Q: How does a nanobody grip a largely greasy, helical patch interspersed with polar side chains and an arginine? That is the problem posed by this target, an anti-sigma factor antagonist from Planctomycetota.

Target: MTERQHIVVTIIGELANVRFVDKRITDSANIEDLGEELFSLVTQDRMKHILLNFLGVEFMSSAALNKLITLDKKVKEVGGILRLCCLKDEIMEVFVLTRLNRVFDIRKTEAEALRAFGAES

Starting nanobody: QVQLVQSGGGLVQAGGSLRLSCAASVRTFDDYLMGWYRQAPGKQRELVADINPFGFTFYADSGKGRFTISRDNAKNTVYLQMNRLKPEDTAVYYCHAPNVFNAKNEAWGQGTQVTVSS

Predicted complex (target, then binder):
């Protein structure tokens, strides 16, 4: 029984398909918990393929973005693939300005991202 | 709204080193992309290096391998260490700080002359 407060995870084969619970991810205590929940996908659930679906996410602080960077490192360390999708334009603008768009594999839609994983339904 | 105060610079012989500093007057330094630009006479201002809030760095080809950008969030300060300087590095160097969540909230430093003699 995995108790996660900040993400919802749907397993599709070897892929963890992840949605965020909160629209605005800014509270420092919640961000630490969010980080631990994300990292547990790799460290506890042993997932190598992770899709983060940003549908409904309206804002993400620098601290929250740093957790995603750490997740990417952990996924790469186990030979996995992390992809993001459904970023609102405002969030994508932050990624572009900070060059995080060059770090992450970002897809426009969930369907596009799922096809990239080869888990097409 | 953000004030940037630069220090360092000056005259140095080719092969020498300089360290530029830029202190920012902000409470939320972690929200700022910090960068260094330079402008030589008759040239357009060009990016030299930047460092985002997460510590990721970018270096233009002109200084890659010789220049190192770093930031000290406790001191609200960004540094550019310039080694093995060449005469073509002669320029006015500017610190730049756009807010990553509001690009209209940006500042430029006053500029400092770096002169590299042969």
């Amino acid at each position: 029984m995995t108790e996660r407060q900040h993400i919802v995870v749907t397993i599709i084969g070897e892929l963890a398909n992840v949605r965020f619970v909160d629209k605005r991810i800014t509270d420092s205590a919640n961000i630490e918990d969010l980080g631990e929940e994300l990292f547990s996908l790799v460290t506890q659930d042993r997932m190598k393929h992770i899709l983060l679906n940003f549908l409904g996410v309206e804002f993400m602080s620098s601290a929250a973005l740093n957790k995603l960077i750490t997740l990417d490192k952990k996924v790469k360390e186990v030979g996995g693939i992390l992809r993001l999708c459904c970023l609102k334009d405002e969030i994508m603008e932050v990624f572009v300005l900070t060059r995080l768009n060059r770090v992450f594999d970002i897809r426009k839609t969930e369907a596009e991202a799922l096809r990239a994983f080869g888990a097409e339904s | 709204q953000v004030q940037l105060v630069q220090s360092g610079g000056g005259l140095v012989q080719a092969g020498g080193s300089l360290r530029l500093s830029c202190a920012a007057s902000v409470r939320t330094f972690d929200d700022y992309l910090m960068g260094w630009y330079r402008q030589a006479p008759g040239k357009q201002r060009e990016l030299v290096a930047d460092i985002n809030p997460f510590g990721f760095t970018f270096y233009a080809d002109s200084g890659k391998g010789r220049f190192t950008i770093s930031r000290d969030n406790a001191k609200n300060t960004v540094y550019l260490q310039m080694n093995r300087l060449k005469p073509e590095d002669t320029a006015v160097y500017y610190c730049h700080a756009p807010n990553v969540f509001n690009a209209k909230n940006e500042a430029w430093g006053q500029g400092t002359q770096v002169t590299v003699s042969s």

A: It needs to cover the hydrocarbon while leaving polar groups with partners or water. All structures and binding effects here come from computation, not measurement. Numbering runs sequentially along each chain, without an antibody scheme. Mutations are always in the binder, and each variant is compared with the parent sequence, the best design so far.

Q: True or false: F58I binds less tightly than the starting sequence.

A: True, predicted binding is weaker. In CDR2, F58 rests against target R99, whereas the isoleucine variant has no reliable pose. A flat ring may suit arginine better than a branched chain does.

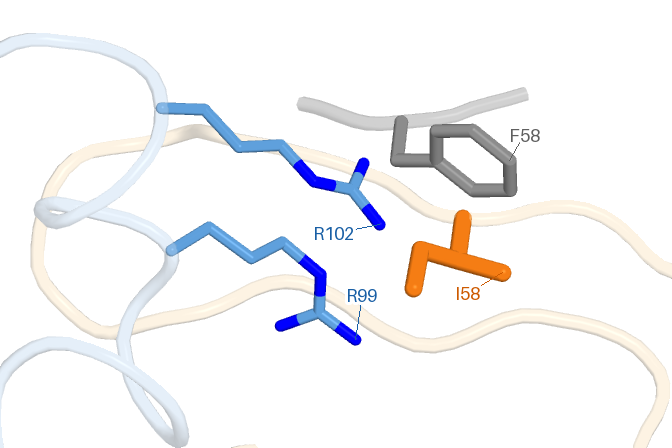
F58I beside target R99 and R102, with the old side chain gray, the new one orange and target residues blue. Dashes in these pictures mark polar contacts in a single prediction; a bond that most other predictions lack is treated as absent in the text.

Q: Is D31L/D50V/F58D favourable for binding?

A: No, it is predicted to be very unfavourable. It removes the groups that hydrogen-bond to target S62 (D31), form a salt bridge with target R99 (D50) and lie against that arginine (F58). How the replacements sit is uncertain.

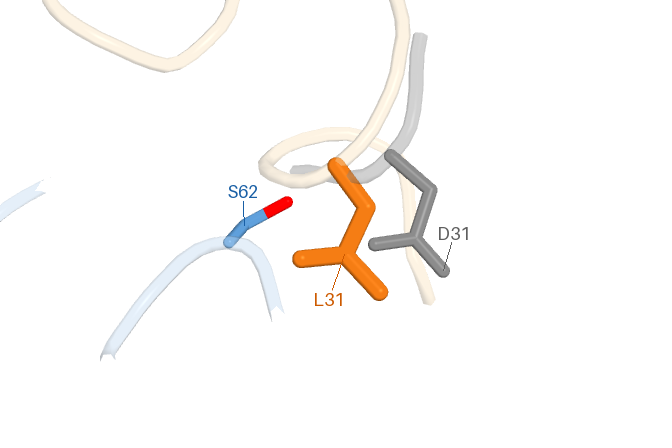
D31L near target S62, overlaid on the parent pose.

Q: True or false: F56K changes binding very little.

A: False; modelled binding deteriorates. F56 in CDR2 covers target I69, L100 and V103. Lysine cannot be placed confidently, but its charge probably suits that greasy patch poorly.

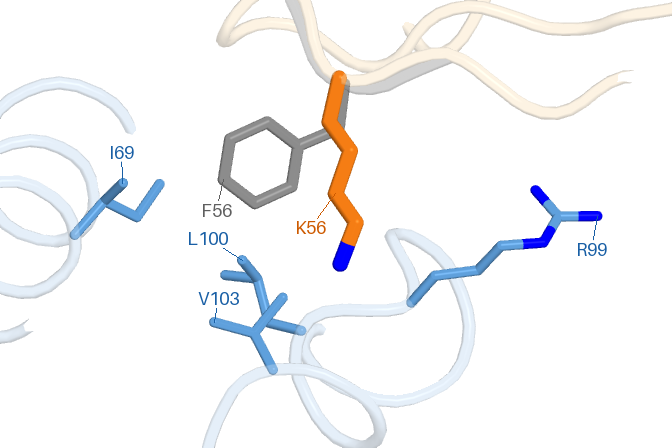
F56K on the parent pose, with target I69, R99, L100 and V103.

Q: Where does D50S/F56Y/V100S stand against the parent sequence?

A: Far behind in the prediction, with no dependable pose. The salt-bridging carboxylate goes, while hydroxyls arrive at two nonpolar contacts, including where V100 in CDR3 meets target L97 and T98. Any of these could contribute.

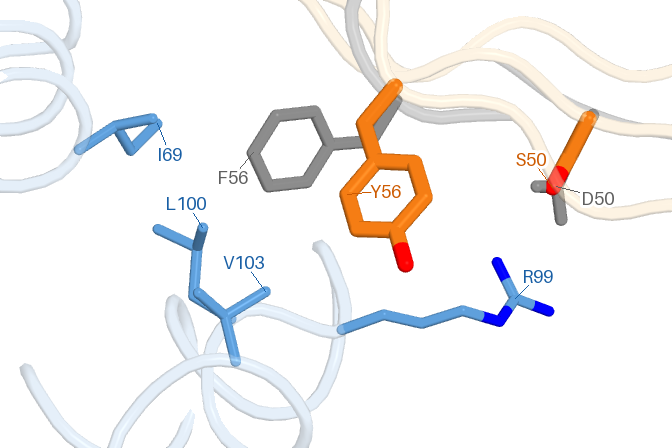
F56Y/D50S on the parent pose, with target I69, R99, L100 and V103.

Q: How does F58D alone alter recognition?

A: Predicted recognition worsens. Aspartate might seem a natural partner for target R99, but no convincing pose emerges. As with isoleucine, losing the ring is a plausible cause.

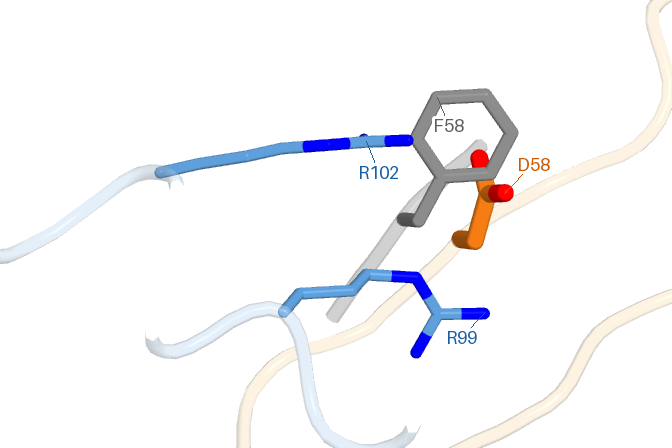
F58D beside target R99 and R102.

Q: True or false: V100I binds less tightly than the parent sequence.

A: False; it is predicted to bind far more tightly. Isoleucine keeps valine's contacts with target L97 and T98 and also reaches V94, although binder F101 loses touch with target S62. The extra carbon probably fills a hydrophobic gap. V100I is carried forward.

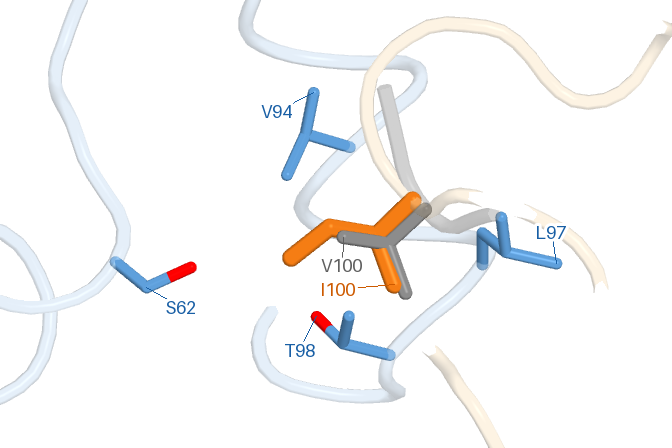
V100I among target S62, V94, L97 and T98.

Q: Is N52H/F58D/F101Y a favourable change?

A: No, it is computed to be strongly unfavourable, and its pose is unresolved. In the parent, N52 hydrogen-bonds to the backbone of target T98, and F101 lies against target F59, M60, S61 and V94. F58D already hurts alone, so the other mutations' shares are unknown.

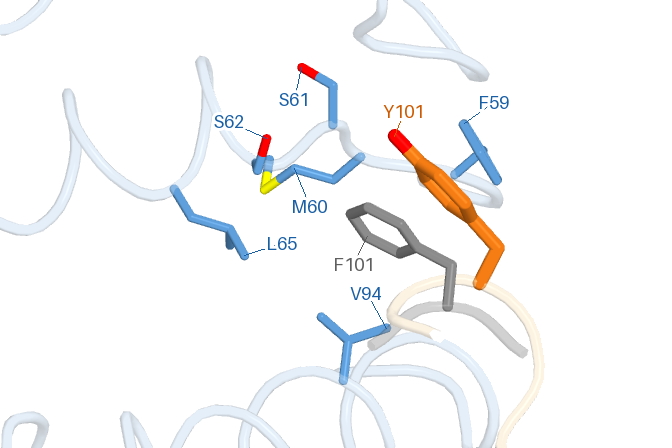
F101Y with target F59, M60, S61 and V94.

Q: True or false: D50Y/F56L/F101D makes little difference.

A: False; predicted binding deteriorates sharply. No clear pose remains to inspect, but losing the salt bridge to target R99 and putting charge where F101 meets target F59 and V94 both look costly.

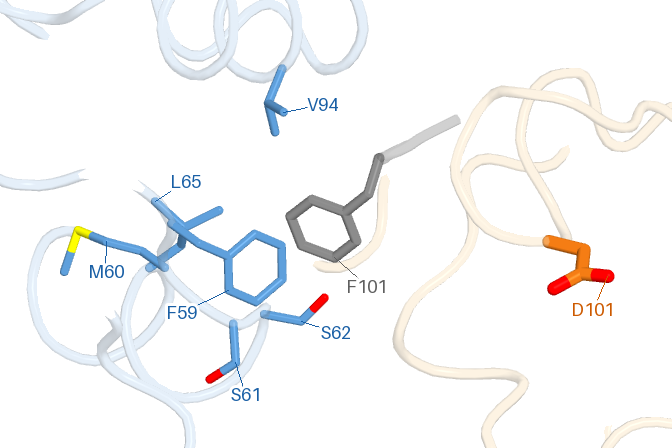
F101D on the parent pose, with target F59, M60, S61 and V94.

Q: Where does P53N/F54W/F58S stand?

A: Far behind the parent sequence, as modelled. P53 only grazes target T98, but F54 nestles among target S62, L65, N66, I69, T98 and L100. Tryptophan may crowd that space, though the new arrangement is uncertain and F58's ring is also gone.

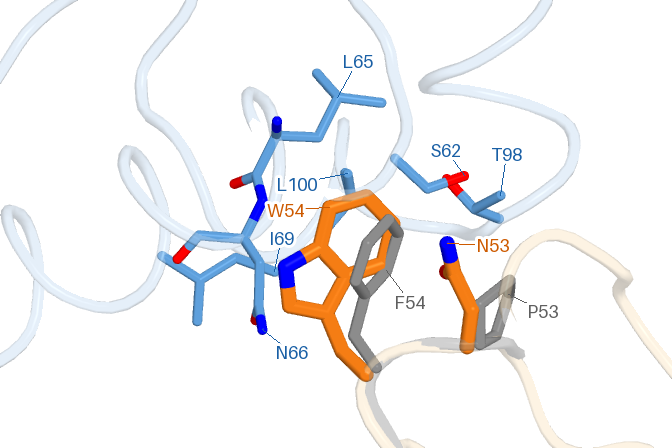
F54W/P53N on the parent pose, with target L65, N66, I69 and T98.

Q: How does I100M affect recognition?

A: Computed recognition worsens greatly. Methionine keeps target T98 and touches S62, but gives up isoleucine's contacts with target V94 and L97. A compact, branched chain seems to fit this spot better than a long, flexible one.

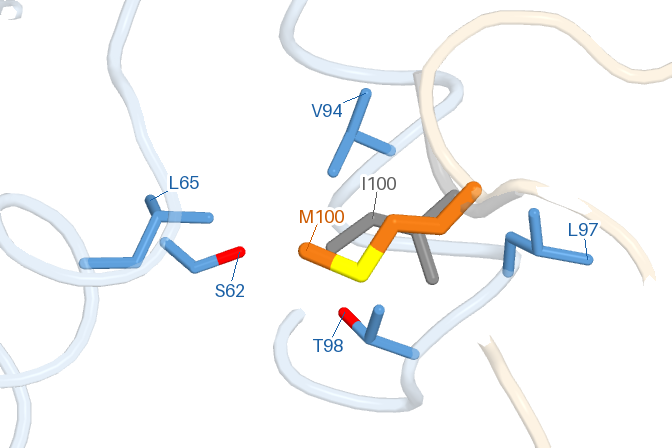
I100M among target S62, V94, L97 and T98.

Q: True or false: F54Q weakens binding.

A: True, and the predicted loss is large. Glutamine gives no trustworthy pose, and its polar amide is presumably a poor substitute for a ring set among target L65, I69 and L100.

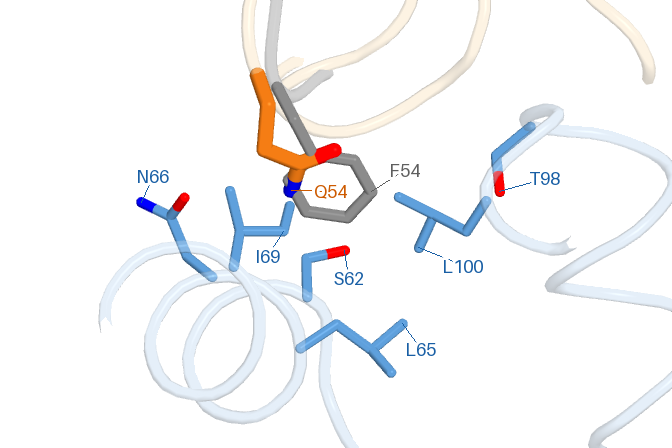
F54Q on the parent pose, with target L65, N66, I69 and L100.

Q: Does N99R/I100F/F101R favour binding?

A: No, the prediction is very unfavourable, with no settled geometry. Binder N99 merely brushes target L97, but I100 and F101 both cover target V94. Added bulk and charge may disrupt this CDR3 packing.

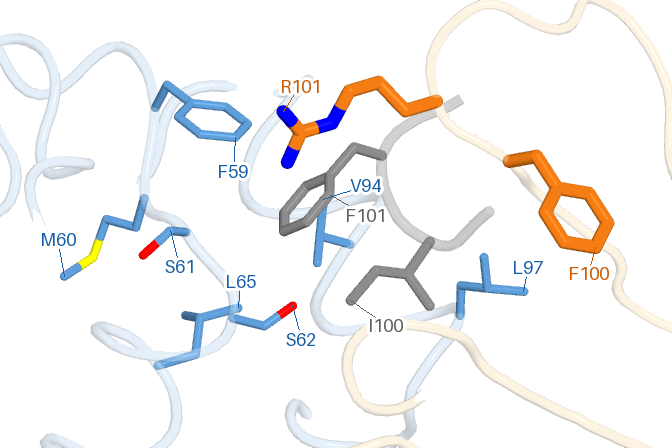
F101R/I100F on the parent pose, with target F59, V94 and L97.

Q: True or false: L33F/D50N/F56L leaves binding much the same.

A: False; modelled binding falls steeply. L33 in CDR1 touches target L97, F56 covers the patch around target V103, and neutral asparagine cannot replace D50's charge pairing with target R99. The new contacts are unclear, and the effects cannot be separated.

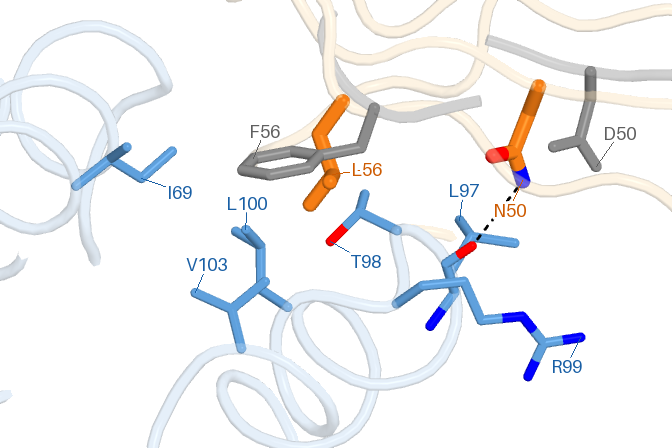
F56L/D50N with target I69, R99, L100 and V103.

Q: Where does F56M/P98I/N99F stand relative to the parent sequence?

A: Ahead in predicted binding. M56 keeps the contacts with target I69, L100 and V103. I98 reaches target L97, where proline had no steady contact, while F99, like asparagine, only skims it. A backbone hydrogen bond between binder D30 and target S62 is lost. The added packing may explain the gain, but no mutation is isolated. All three join the parent sequence.

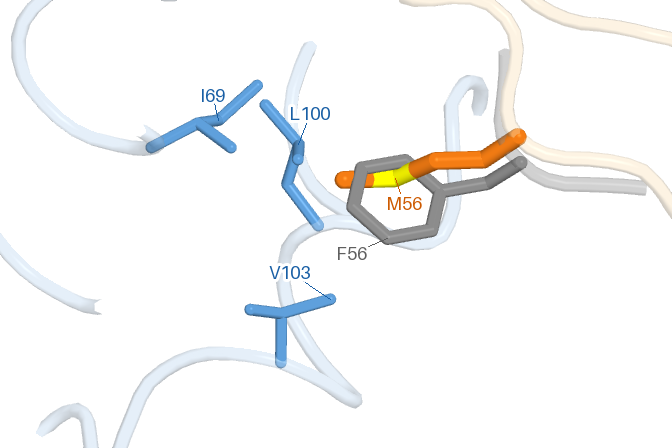
F56M beside target I69, L100 and V103.

Q: How does D30S/F54L/I100P alter recognition?

A: It is predicted to worsen greatly, leaving the pose in doubt. D30 hardly touches target S62, so likelier causes are losing F54's broad ring contact and trading I100, against target V94, L97 and T98, for backbone-constraining proline.

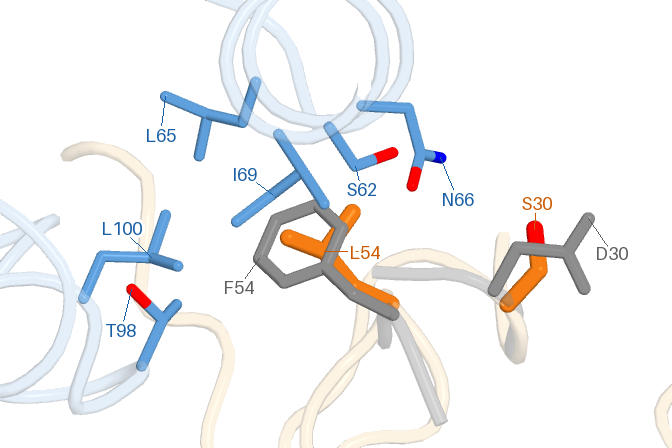
F54L/D30S with target S62, L65, I69 and L100.

Q: True or false: F101Q binds less tightly than the parent sequence.

A: True, far less tightly in the model. Glutamine keeps target F59 and gains a hydrogen bond to the M60 backbone, but loses target S61 and V94. Binder M56 also loses target I69. The new bond apparently cannot repay the lost packing.

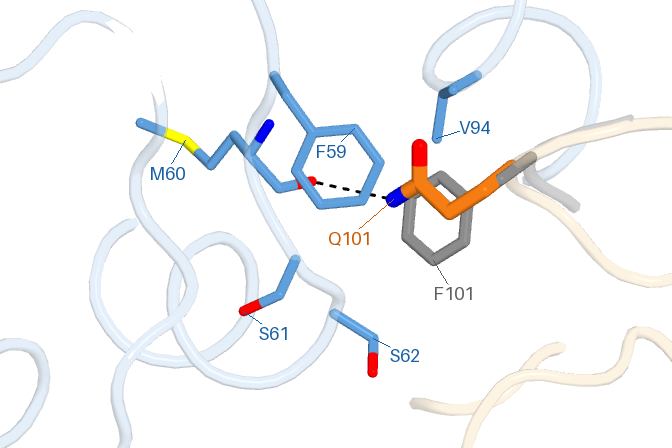
F101Q with target F59, M60, S61 and V94.

Q: Is D30P/D50S/I100R a favourable change?

A: No, it is predicted to be very unfavourable, and no firm pose emerges. D30 only brushes target S62, but D50S removes the salt bridge to target R99, and I100R puts a charge where isoleucine meets target V94, L97 and T98. Either could be costly.

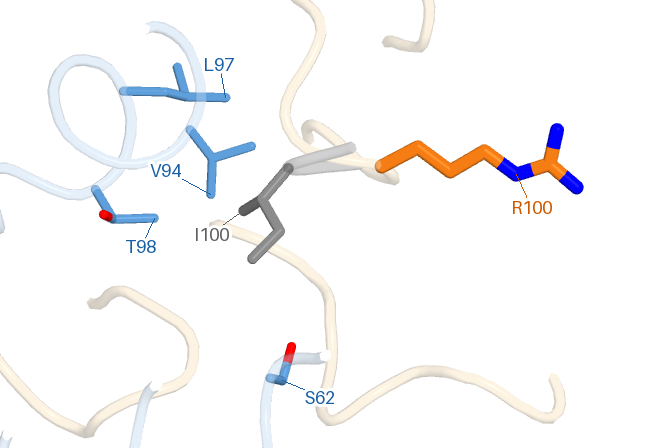
I100R on the parent pose, with target S62, V94, L97 and T98.

Q: True or false: D31A changes binding very little.

A: False; computed binding deteriorates sharply. Alanine loses the CDR1 hydrogen bond to target S62 and makes no lasting contact. Binder F101 gains target S62 and L65, while binder I98 loses target L97. The polar bond may help hold the loops in register.

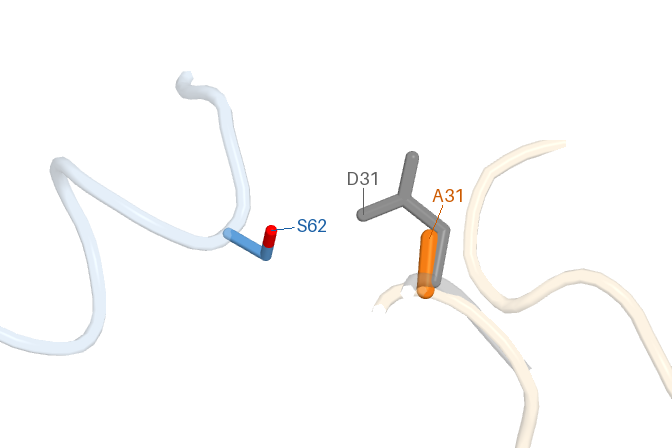
D31A beside target S62.

Q: Where does M56Y/F58W/F101S stand against the parent sequence?

A: Far behind in predicted binding, with no reliable pose. Larger side chains replace those facing target L100 and R99, and serine is probably too small and polar to cover target F59 and V94 as F101 does.

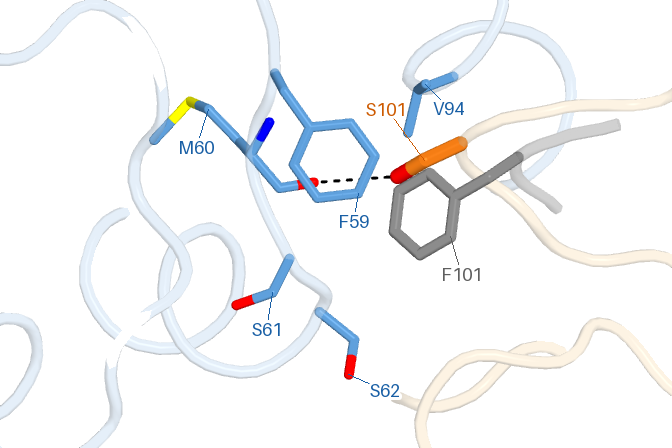
F101S with target F59, M60, S61 and V94.

Q: Which design is best overall?

A: The one carrying F56M/P98I/N99F/V100I. It is predicted to bind far better than the starting nanobody, with a confidently modelled interface.

Final nanobody: QVQLVQSGGGLVQAGGSLRLSCAASVRTFDDYLMGWYRQAPGKQRELVADINPFGMTFYADSGKGRFTISRDNAKNTVYLQMNRLKPEDTAVYYCHAIFIFNAKNEAWGQGTQVTVSS

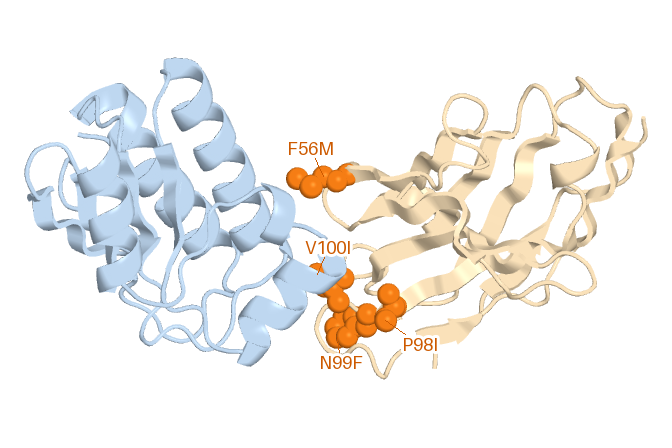
The whole final complex, with the target pale blue, the binder pale orange and the F56M/P98I/N99F/V100I side chains as orange spheres.

Q: What does this target want from a binder?

A: The predictions favour closely fitted nonpolar side chains supported by a few polar contacts. In CDR3, they favour isoleucine at 100, over valine or methionine, against target V94, L97 and T98, and phenylalanine at 101 against target F59 and V94. In CDR2, they favour phenylalanine at 54, among target L65, I69 and L100, and at 58, against target R99. Position 56 accommodates phenylalanine or methionine over target I69, L100 and V103. Binder L33 and I98 cover target L97, though I98's benefit is seen only together with M56 and F99.

Among the polar contacts, the clearest case is for binder D31, which hydrogen-bonds to target S62. Binder D50's salt bridge to target R99 and binder N52's bond to the target T98 backbone also look worth keeping, though neither is changed alone. The predictions argue against charged or polar replacements at 54, 56, 58 and 101, even one that adds a hydrogen bond. Larger rings at the packed positions also fare poorly, but appear only alongside other mutations, so that warning is less certain.